The starting design is a nanobody modelled against a type II toxin-antitoxin system toxin of the RelE/ParE family from Duganella. All structures and binding effects here are predicted by computation, with no laboratory measurement behind them.

Target sequence: MTLPITFDPAATADVVDAVHWYEGQRKGLGARFYAEMTRVVKLAAAHPLRYPLTQSDIRRISLHRFPYSIYFRVEPKRLVVLAVFHARRNPSRLTP

Starting nanobody: EVQLVESGGGLVQAGGSLRLSCVASGITIRDNIMAWYRQPPGNERDWVATIFMDGTYYADSVKGRFTVSRDNAKNTLYLQMNSLEPEDTATYYCWDFENAIWGQGTLVTVSS

Predicted structure:
Amino acid sequence: MTLPITFDPAATADVVDAVHWYEGQRKGLGARFYAEMTRVVKLAAAHPLRYPLTQSDIRRISLHRFPYSIYFRVEPKRLVVLAVFHARRNPSRLTP
Amino acid sequence: EVQLVESGGGLVQAGGSLRLSCVASGITIRDNIMAWYRQPPGNERDWVATIFMDGTYYADSVKGRFTVSRDNAKNTLYLQMNSLEPEDTATYYCWDFENAIWGQGTLVTVSS
């Protein structure tokens, strides 16, 4: 089962910020970040219940080559990406 | 096999408008992170605007004057440029972050 993927507006902003930050560090690095982020989100969508809950109904999957985690919720008919945060960032936006 | 082809550039007077197009082939641009960059004469490429999903993002220098959009049915990215200034003179490129490719560019010259 592979769920359709939706990004919350705040999560789209997280992705754009990260991509531009990495591209500013080194030409091509933003593209590598995006490719890894996309691969990991698709993996979560293919196996949505495999990944651990962090709080309430929010699950987390981490990137391999970048110090970022993807926070998502599994809904009956879709996976919703809620945040894409640097590992050292406090995930306060996700706190109820 | 993946190509981005920009068009719509030209000579325009300050205060004028242009709409640039970037037609993609070999890929589908739907929901992909895509951007416009520009290279002024003798300078490096500068970021102009980015679109990801339904979100649009702009450099401070173009906010309120430029609008990025896409037409998924035509597999085409657009940049609407209004209130053009001589400082907007540059070759404009579209960029596909997923495939890490540039188009050939389209020249915009803004005269005073």

Residues are numbered sequentially along each chain, without an antibody numbering scheme. The nanobody lies against a largely helical, hydrophobic face of the target. Its CDR2 residues T50, F52, M53 and Y57 cover the target from F7 to H20, with framework W47 also meeting target H20. I33 in CDR1 and F97 and E98 in CDR3 extend the interface around target V19 and Y34. Each mutant is made from, and compared with, the best design so far, called the reference.

The first mutant, Y57L, is predicted to impair binding severely. The nanobody's tyrosine hydrogen-bonds to target T12 and rests against A13 and V16. Leucine offers neither the hydroxyl nor the broad ring, and either loss might explain why the mutant cannot be placed reliably on the target.

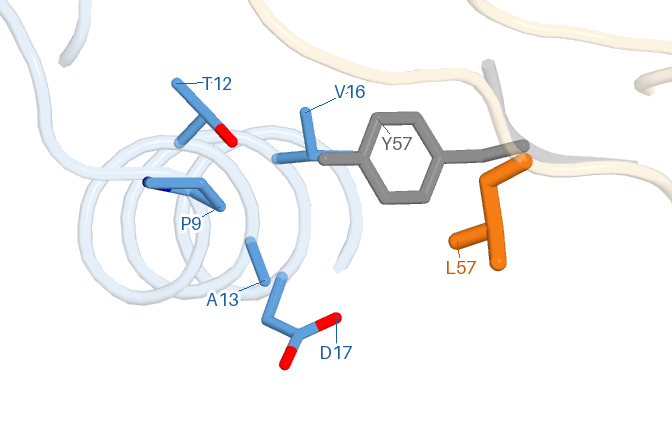
Y57L near target T12, A13 and V16, with the mutant laid onto the earlier pose (old side chain gray, new one orange, target residues blue). Only one of the repeated predictions is pictured each time, with dashes for its possible hydrogen bonds; the discussion ignores those that don't recur across predictions.

F52L, also in CDR2, underperforms badly in silico. Phenylalanine spans target T12, V15, V16 and Y34, whereas the leucine mutant finds no dependable pose. Hydrophobicity alone seems insufficient here: bridging these residues probably takes an aromatic ring.

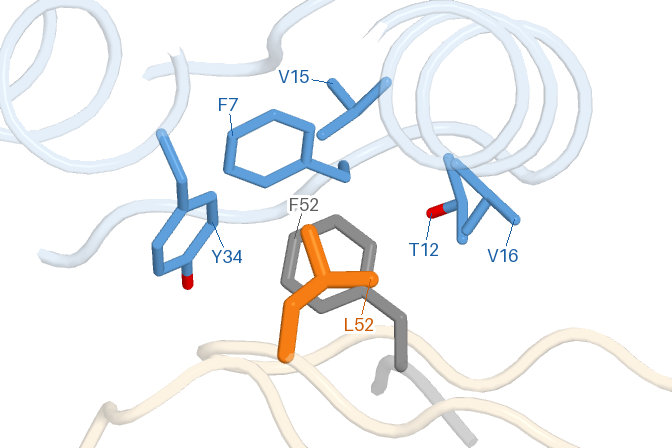
F52L beside target F7, T12, V15, V16 and Y34.

Next comes F97R in CDR3, which is far inferior by the score. The original ring lies against target V19; with arginine, the binding mode becomes uncertain. A charged group is plausibly costly to shield from water on this nonpolar surface.

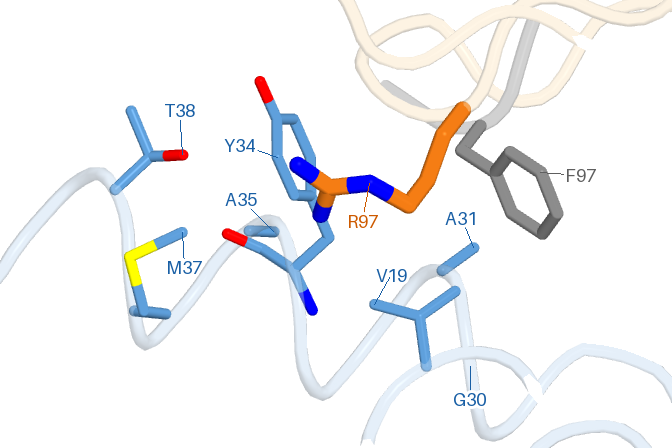
F97R near target V19, G30, A31 and Y34, with the mutant laid onto the earlier pose.

Together, I33E, Y57K and F97L are predicted to diminish binding sharply. No trustworthy pose remains to compare with the old contacts, including those of I33 with target V16, V19 and Y34. Two new charges facing mostly hydrophobic surface are a likely problem, but the three effects cannot be separated.

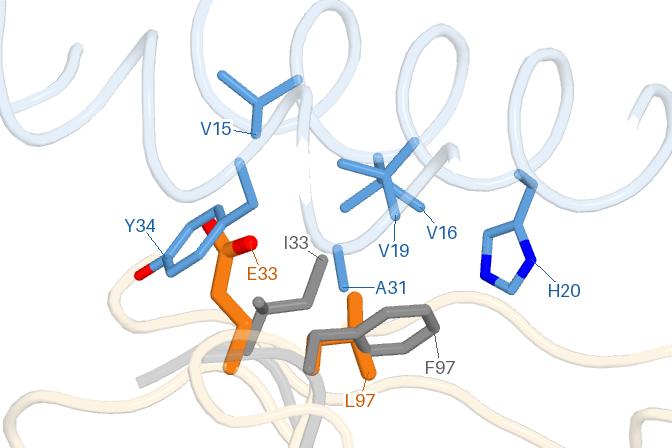
I33E and F97L near target V16, V19 and Y34, with the mutant laid onto the earlier pose.

Changing only CDR1, I33V underperforms in silico. Valine, one carbon shorter, keeps target Y34 but loses V16 and V19, which suggests that this position needs reach.

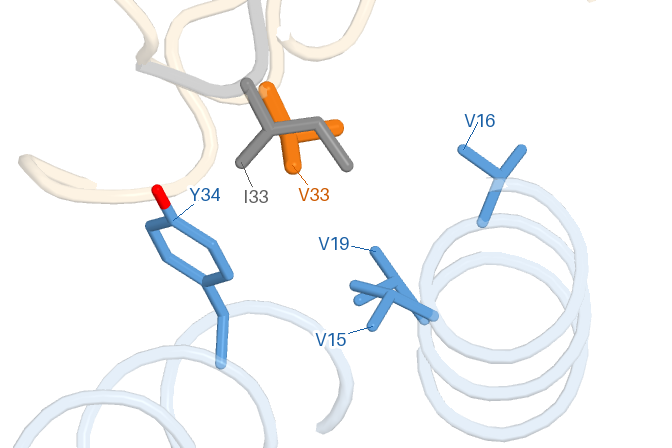
I33V beside target V15, V16, V19 and Y34.

I33L is predicted to improve binding. Leucine keeps target V19 and Y34 while giving up V16, and the nanobody's F97 gains contacts with target G30, A31 and Y34. Moving the branch point away from the backbone may let the neighbouring surfaces settle together. This mutant becomes the reference.

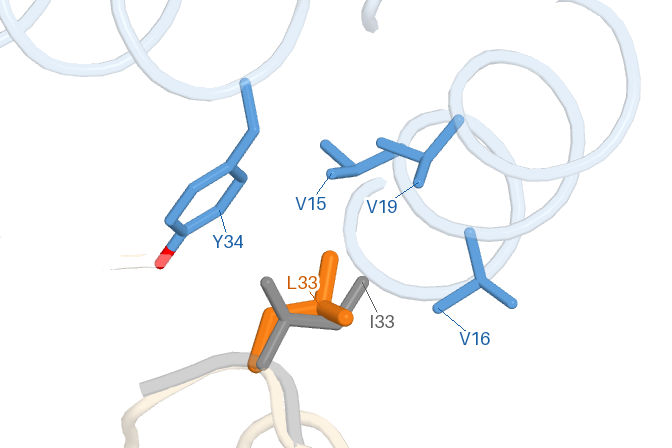
I33L beside target V15, V16, V19 and Y34.

By the score, T50V in CDR2 is greatly inferior. Valine matches threonine in shape and still touches target V16, but it cannot hydrogen-bond to H20. The nanobody's F52 also loses target V16 and its F97 loses G30, although Y57 gains a hydrogen bond to the backbone of target A13. So close a substitution points to the hydroxyl as the important feature.

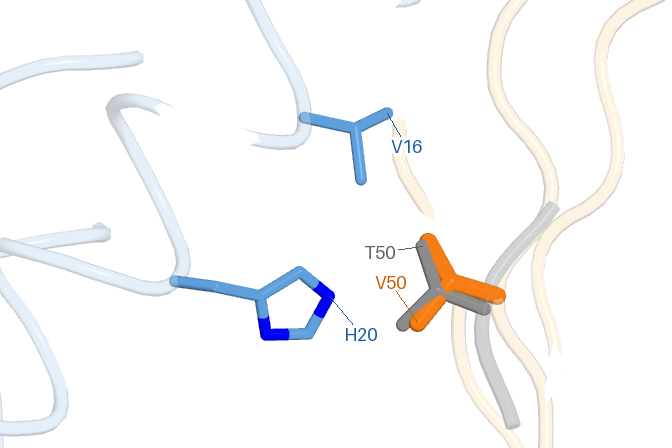
T50V beside target V16 and H20.

The mutant combining L33M, F52W and D54G outperforms the reference in silico. Methionine retains target V19 and Y34. Tryptophan holds F7, T12, V15 and Y34 but releases V16, and CDR2 position 54 has no lasting target contact before or after. Framework Y37 now hydrogen-bonds to target H20 and lies against H20 and E23. That added contact may account for the gain, though no single edit can be credited. All three carry forward into the new reference.

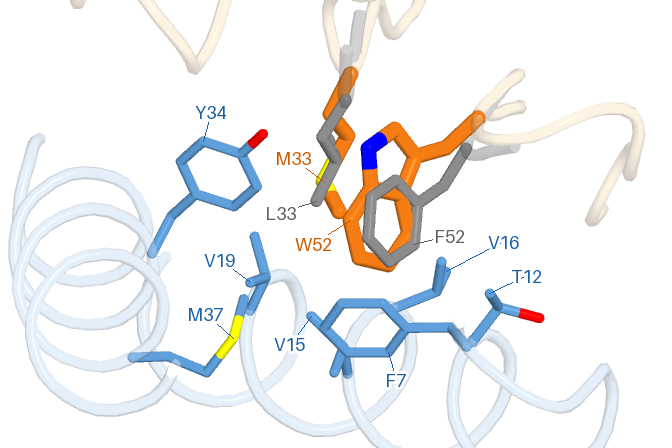
F52W and L33M among target F7, T12, V15, V16, V19 and Y34.

W52Y leaves predicted binding essentially unchanged. Tyrosine trades target F7 for V16 while keeping T12, V15 and Y34, and the nanobody's M33 also reaches V16. The site appears to accept different aromatic rings. The reference keeps tryptophan.

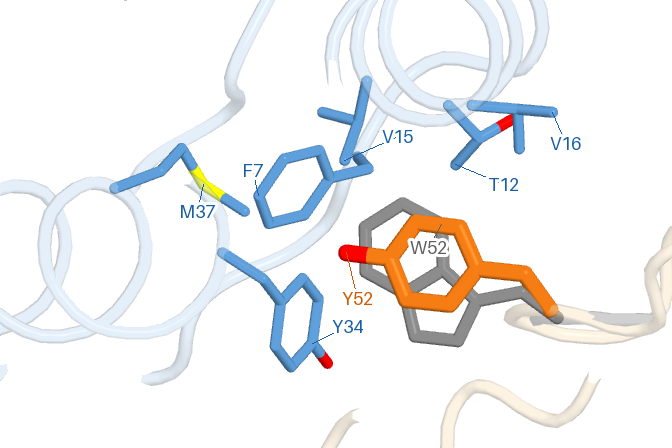
W52Y beside target F7, T12, V15, V16 and Y34.

A mutant carrying M33Y, W52Y and M53K is predicted to impair binding substantially. The nanobody's Y33 adds target V16, its Y52 again exchanges F7 for V16, and its K53 keeps F7 but loses T12. Framework Y37 and W47 both lose hydrogen bonds to target H20. Since W52Y alone is neutral, suspicion falls on the bulk at 33, the charge at 53, or the combination.

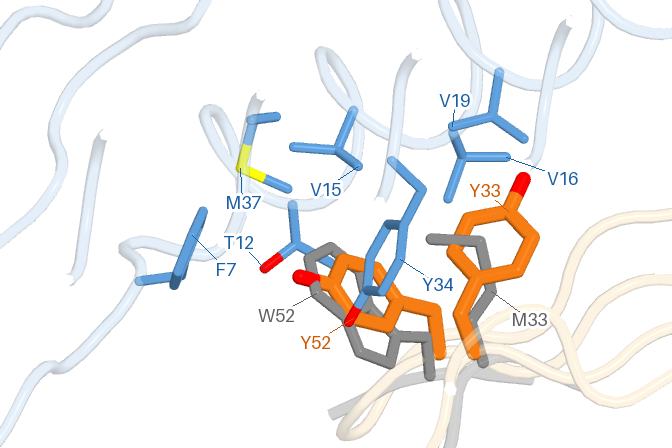
W52Y and M33Y among target F7, T12, V15, V16, V19 and Y34.

In CDR3, the edits W95S, F97T and A100Y are together about level with the reference by the score. Serine gives up the tryptophan's contacts with target E23, K27 and G28, and Y100, replacing an alanine that only grazes target A31, takes over those same residues. Threonine keeps just H20 from the phenylalanine's broad footprint, while the nanobody's W52 loses target F7 and its W102 loses K27. One aromatic residue may be standing in for another. These edits are not retained.

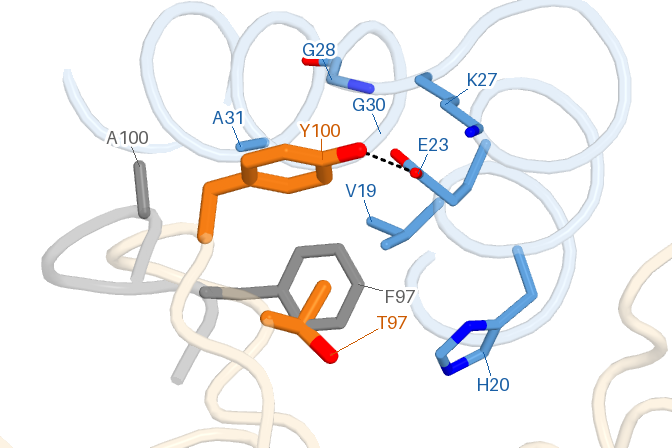
F97T and A100Y near target V19, H20, E23, K27 and G28.

T50A is markedly inferior by the score. Alanine only brushes target V16 and loses the hydrogen bond to H20. The nanobody's W52 gains target M37, but its M53 loses T12 and its W95 loses E23 and K27. As with valine, the missing hydroxyl is a likely cause.

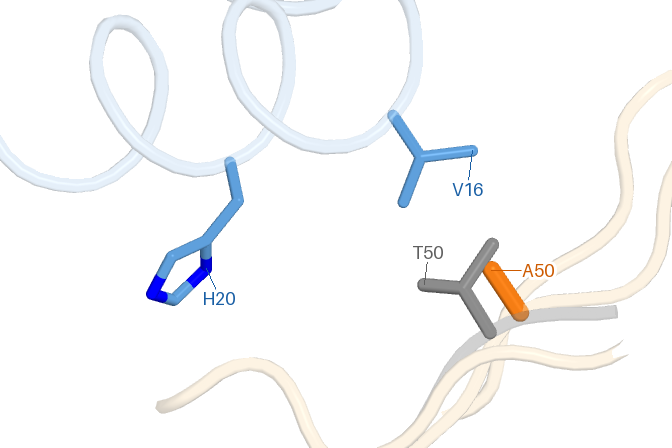
T50A beside target V16 and H20.

The CDR3 edit E98D makes little difference in silico. The shorter acid still touches and hydrogen-bonds to target Y34, and the nanobody's W52 picks up target M37. Either carboxylate seems able to serve, and the reference keeps glutamate.

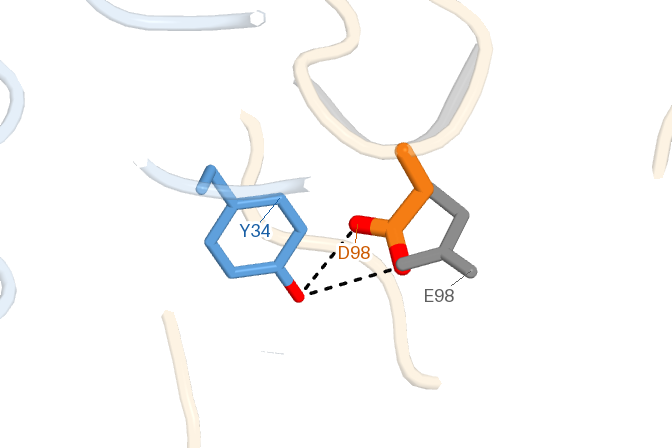
E98D beside target Y34.

T50I is predicted to diminish binding greatly. Despite its size, isoleucine makes only glancing contact with target V16 and V19. Target H20 loses its hydrogen bonds to position 50 and to framework Y37 and W47. Smaller, similar and larger nonpolar side chains all do poorly here, which supports a need for threonine's polar group.

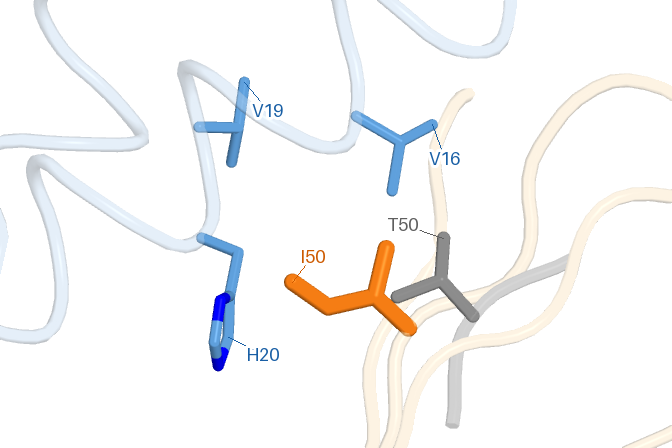
T50I beside target V16, V19 and H20.

With M53W, Y57V and A100K, the design underperforms by a wide margin in silico. W53 leaves target T12, keeps F7, and reaches I5, Y34 and T38, hydrogen-bonding to the last two. The backbones of nanobody D31 and G54 also gain hydrogen bonds, to target Y34 and T12 respectively. However, V57 keeps only V16 of the tyrosine's partners, K100 merely skims target G28, and framework Y37 loses H20 and E23. The new contacts apparently cannot repay these losses, though the individual edits are not isolated.

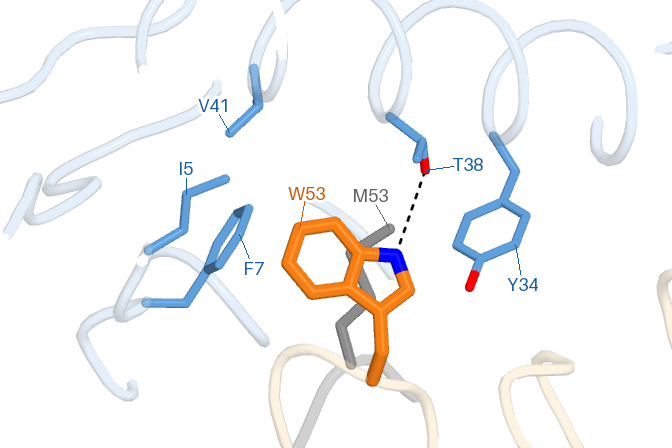
M53W beside target I5, F7, Y34 and T38, with the old binder laid onto the new pose.

F97V is predicted to boost binding. Phenylalanine in the reference touches target V19, H20, E23, G30, A31 and Y34, whereas valine touches only Y34. Meanwhile the nanobody's W95 gains target V19 and H20 while leaving K27, and its M33 gains V16. The smaller side chain probably makes room for the tryptophan to lie against the helix. This edit is kept.

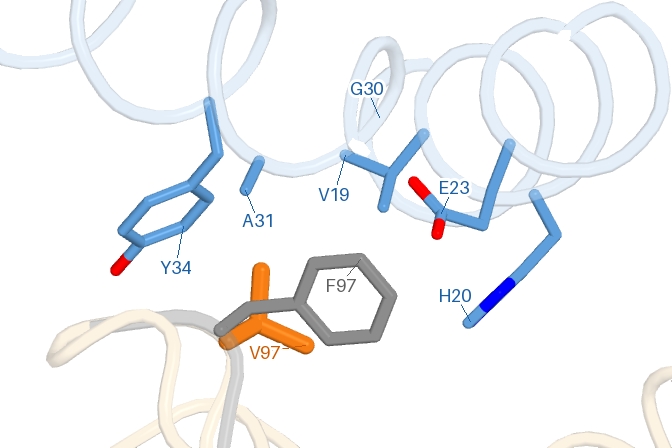
F97V among target V19, H20, E23, G30, A31 and Y34.

The best design overall thus differs from the start by I33M, F52W, D54G and F97V. It is far superior to the start by the score, and its interface is modelled with confidence.

Final nanobody: EVQLVESGGGLVQAGGSLRLSCVASGITIRDNMMAWYRQPPGNERDWVATIWMGGTYYADSVKGRFTVSRDNAKNTLYLQMNSLEPEDTATYYCWDVENAIWGQGTLVTVSS

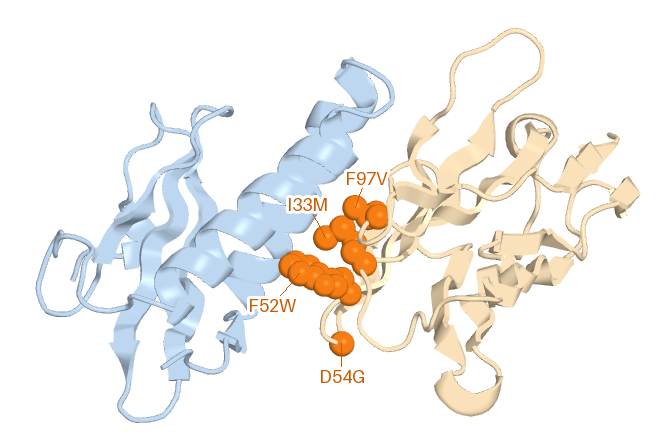
The final complex, with the target pale blue, the nanobody pale orange and the side chains that differ from the start as orange spheres.

Against this target, the predictions favor hydrophobic coverage of F7, T12, V15, V16, V19 and Y34, together with hydrogen bonds to H20. On the nanobody, that means an aromatic ring at 52, tyrosine at 57, and leucine or methionine at 33, with M53 covering target F7 and T12. Threonine at 50, joined by framework Y37 and W47, supplies the partners for target H20. In CDR3, a small hydrophobic residue at 97 works well beside W95, and either acid at 98 can pair with target Y34.

The predictions disfavor nonpolar replacements for nanobody T50, leucine at 52 or 57, shortening 33 to valine, and arginine at 97. Charges at 33, 53 and 57 also look risky, although they appear only in combined mutants. Above all, the favored designs preserve the hydrogen bonding to target H20, since extra contacts elsewhere do not make up for disrupting it in any mutant tried.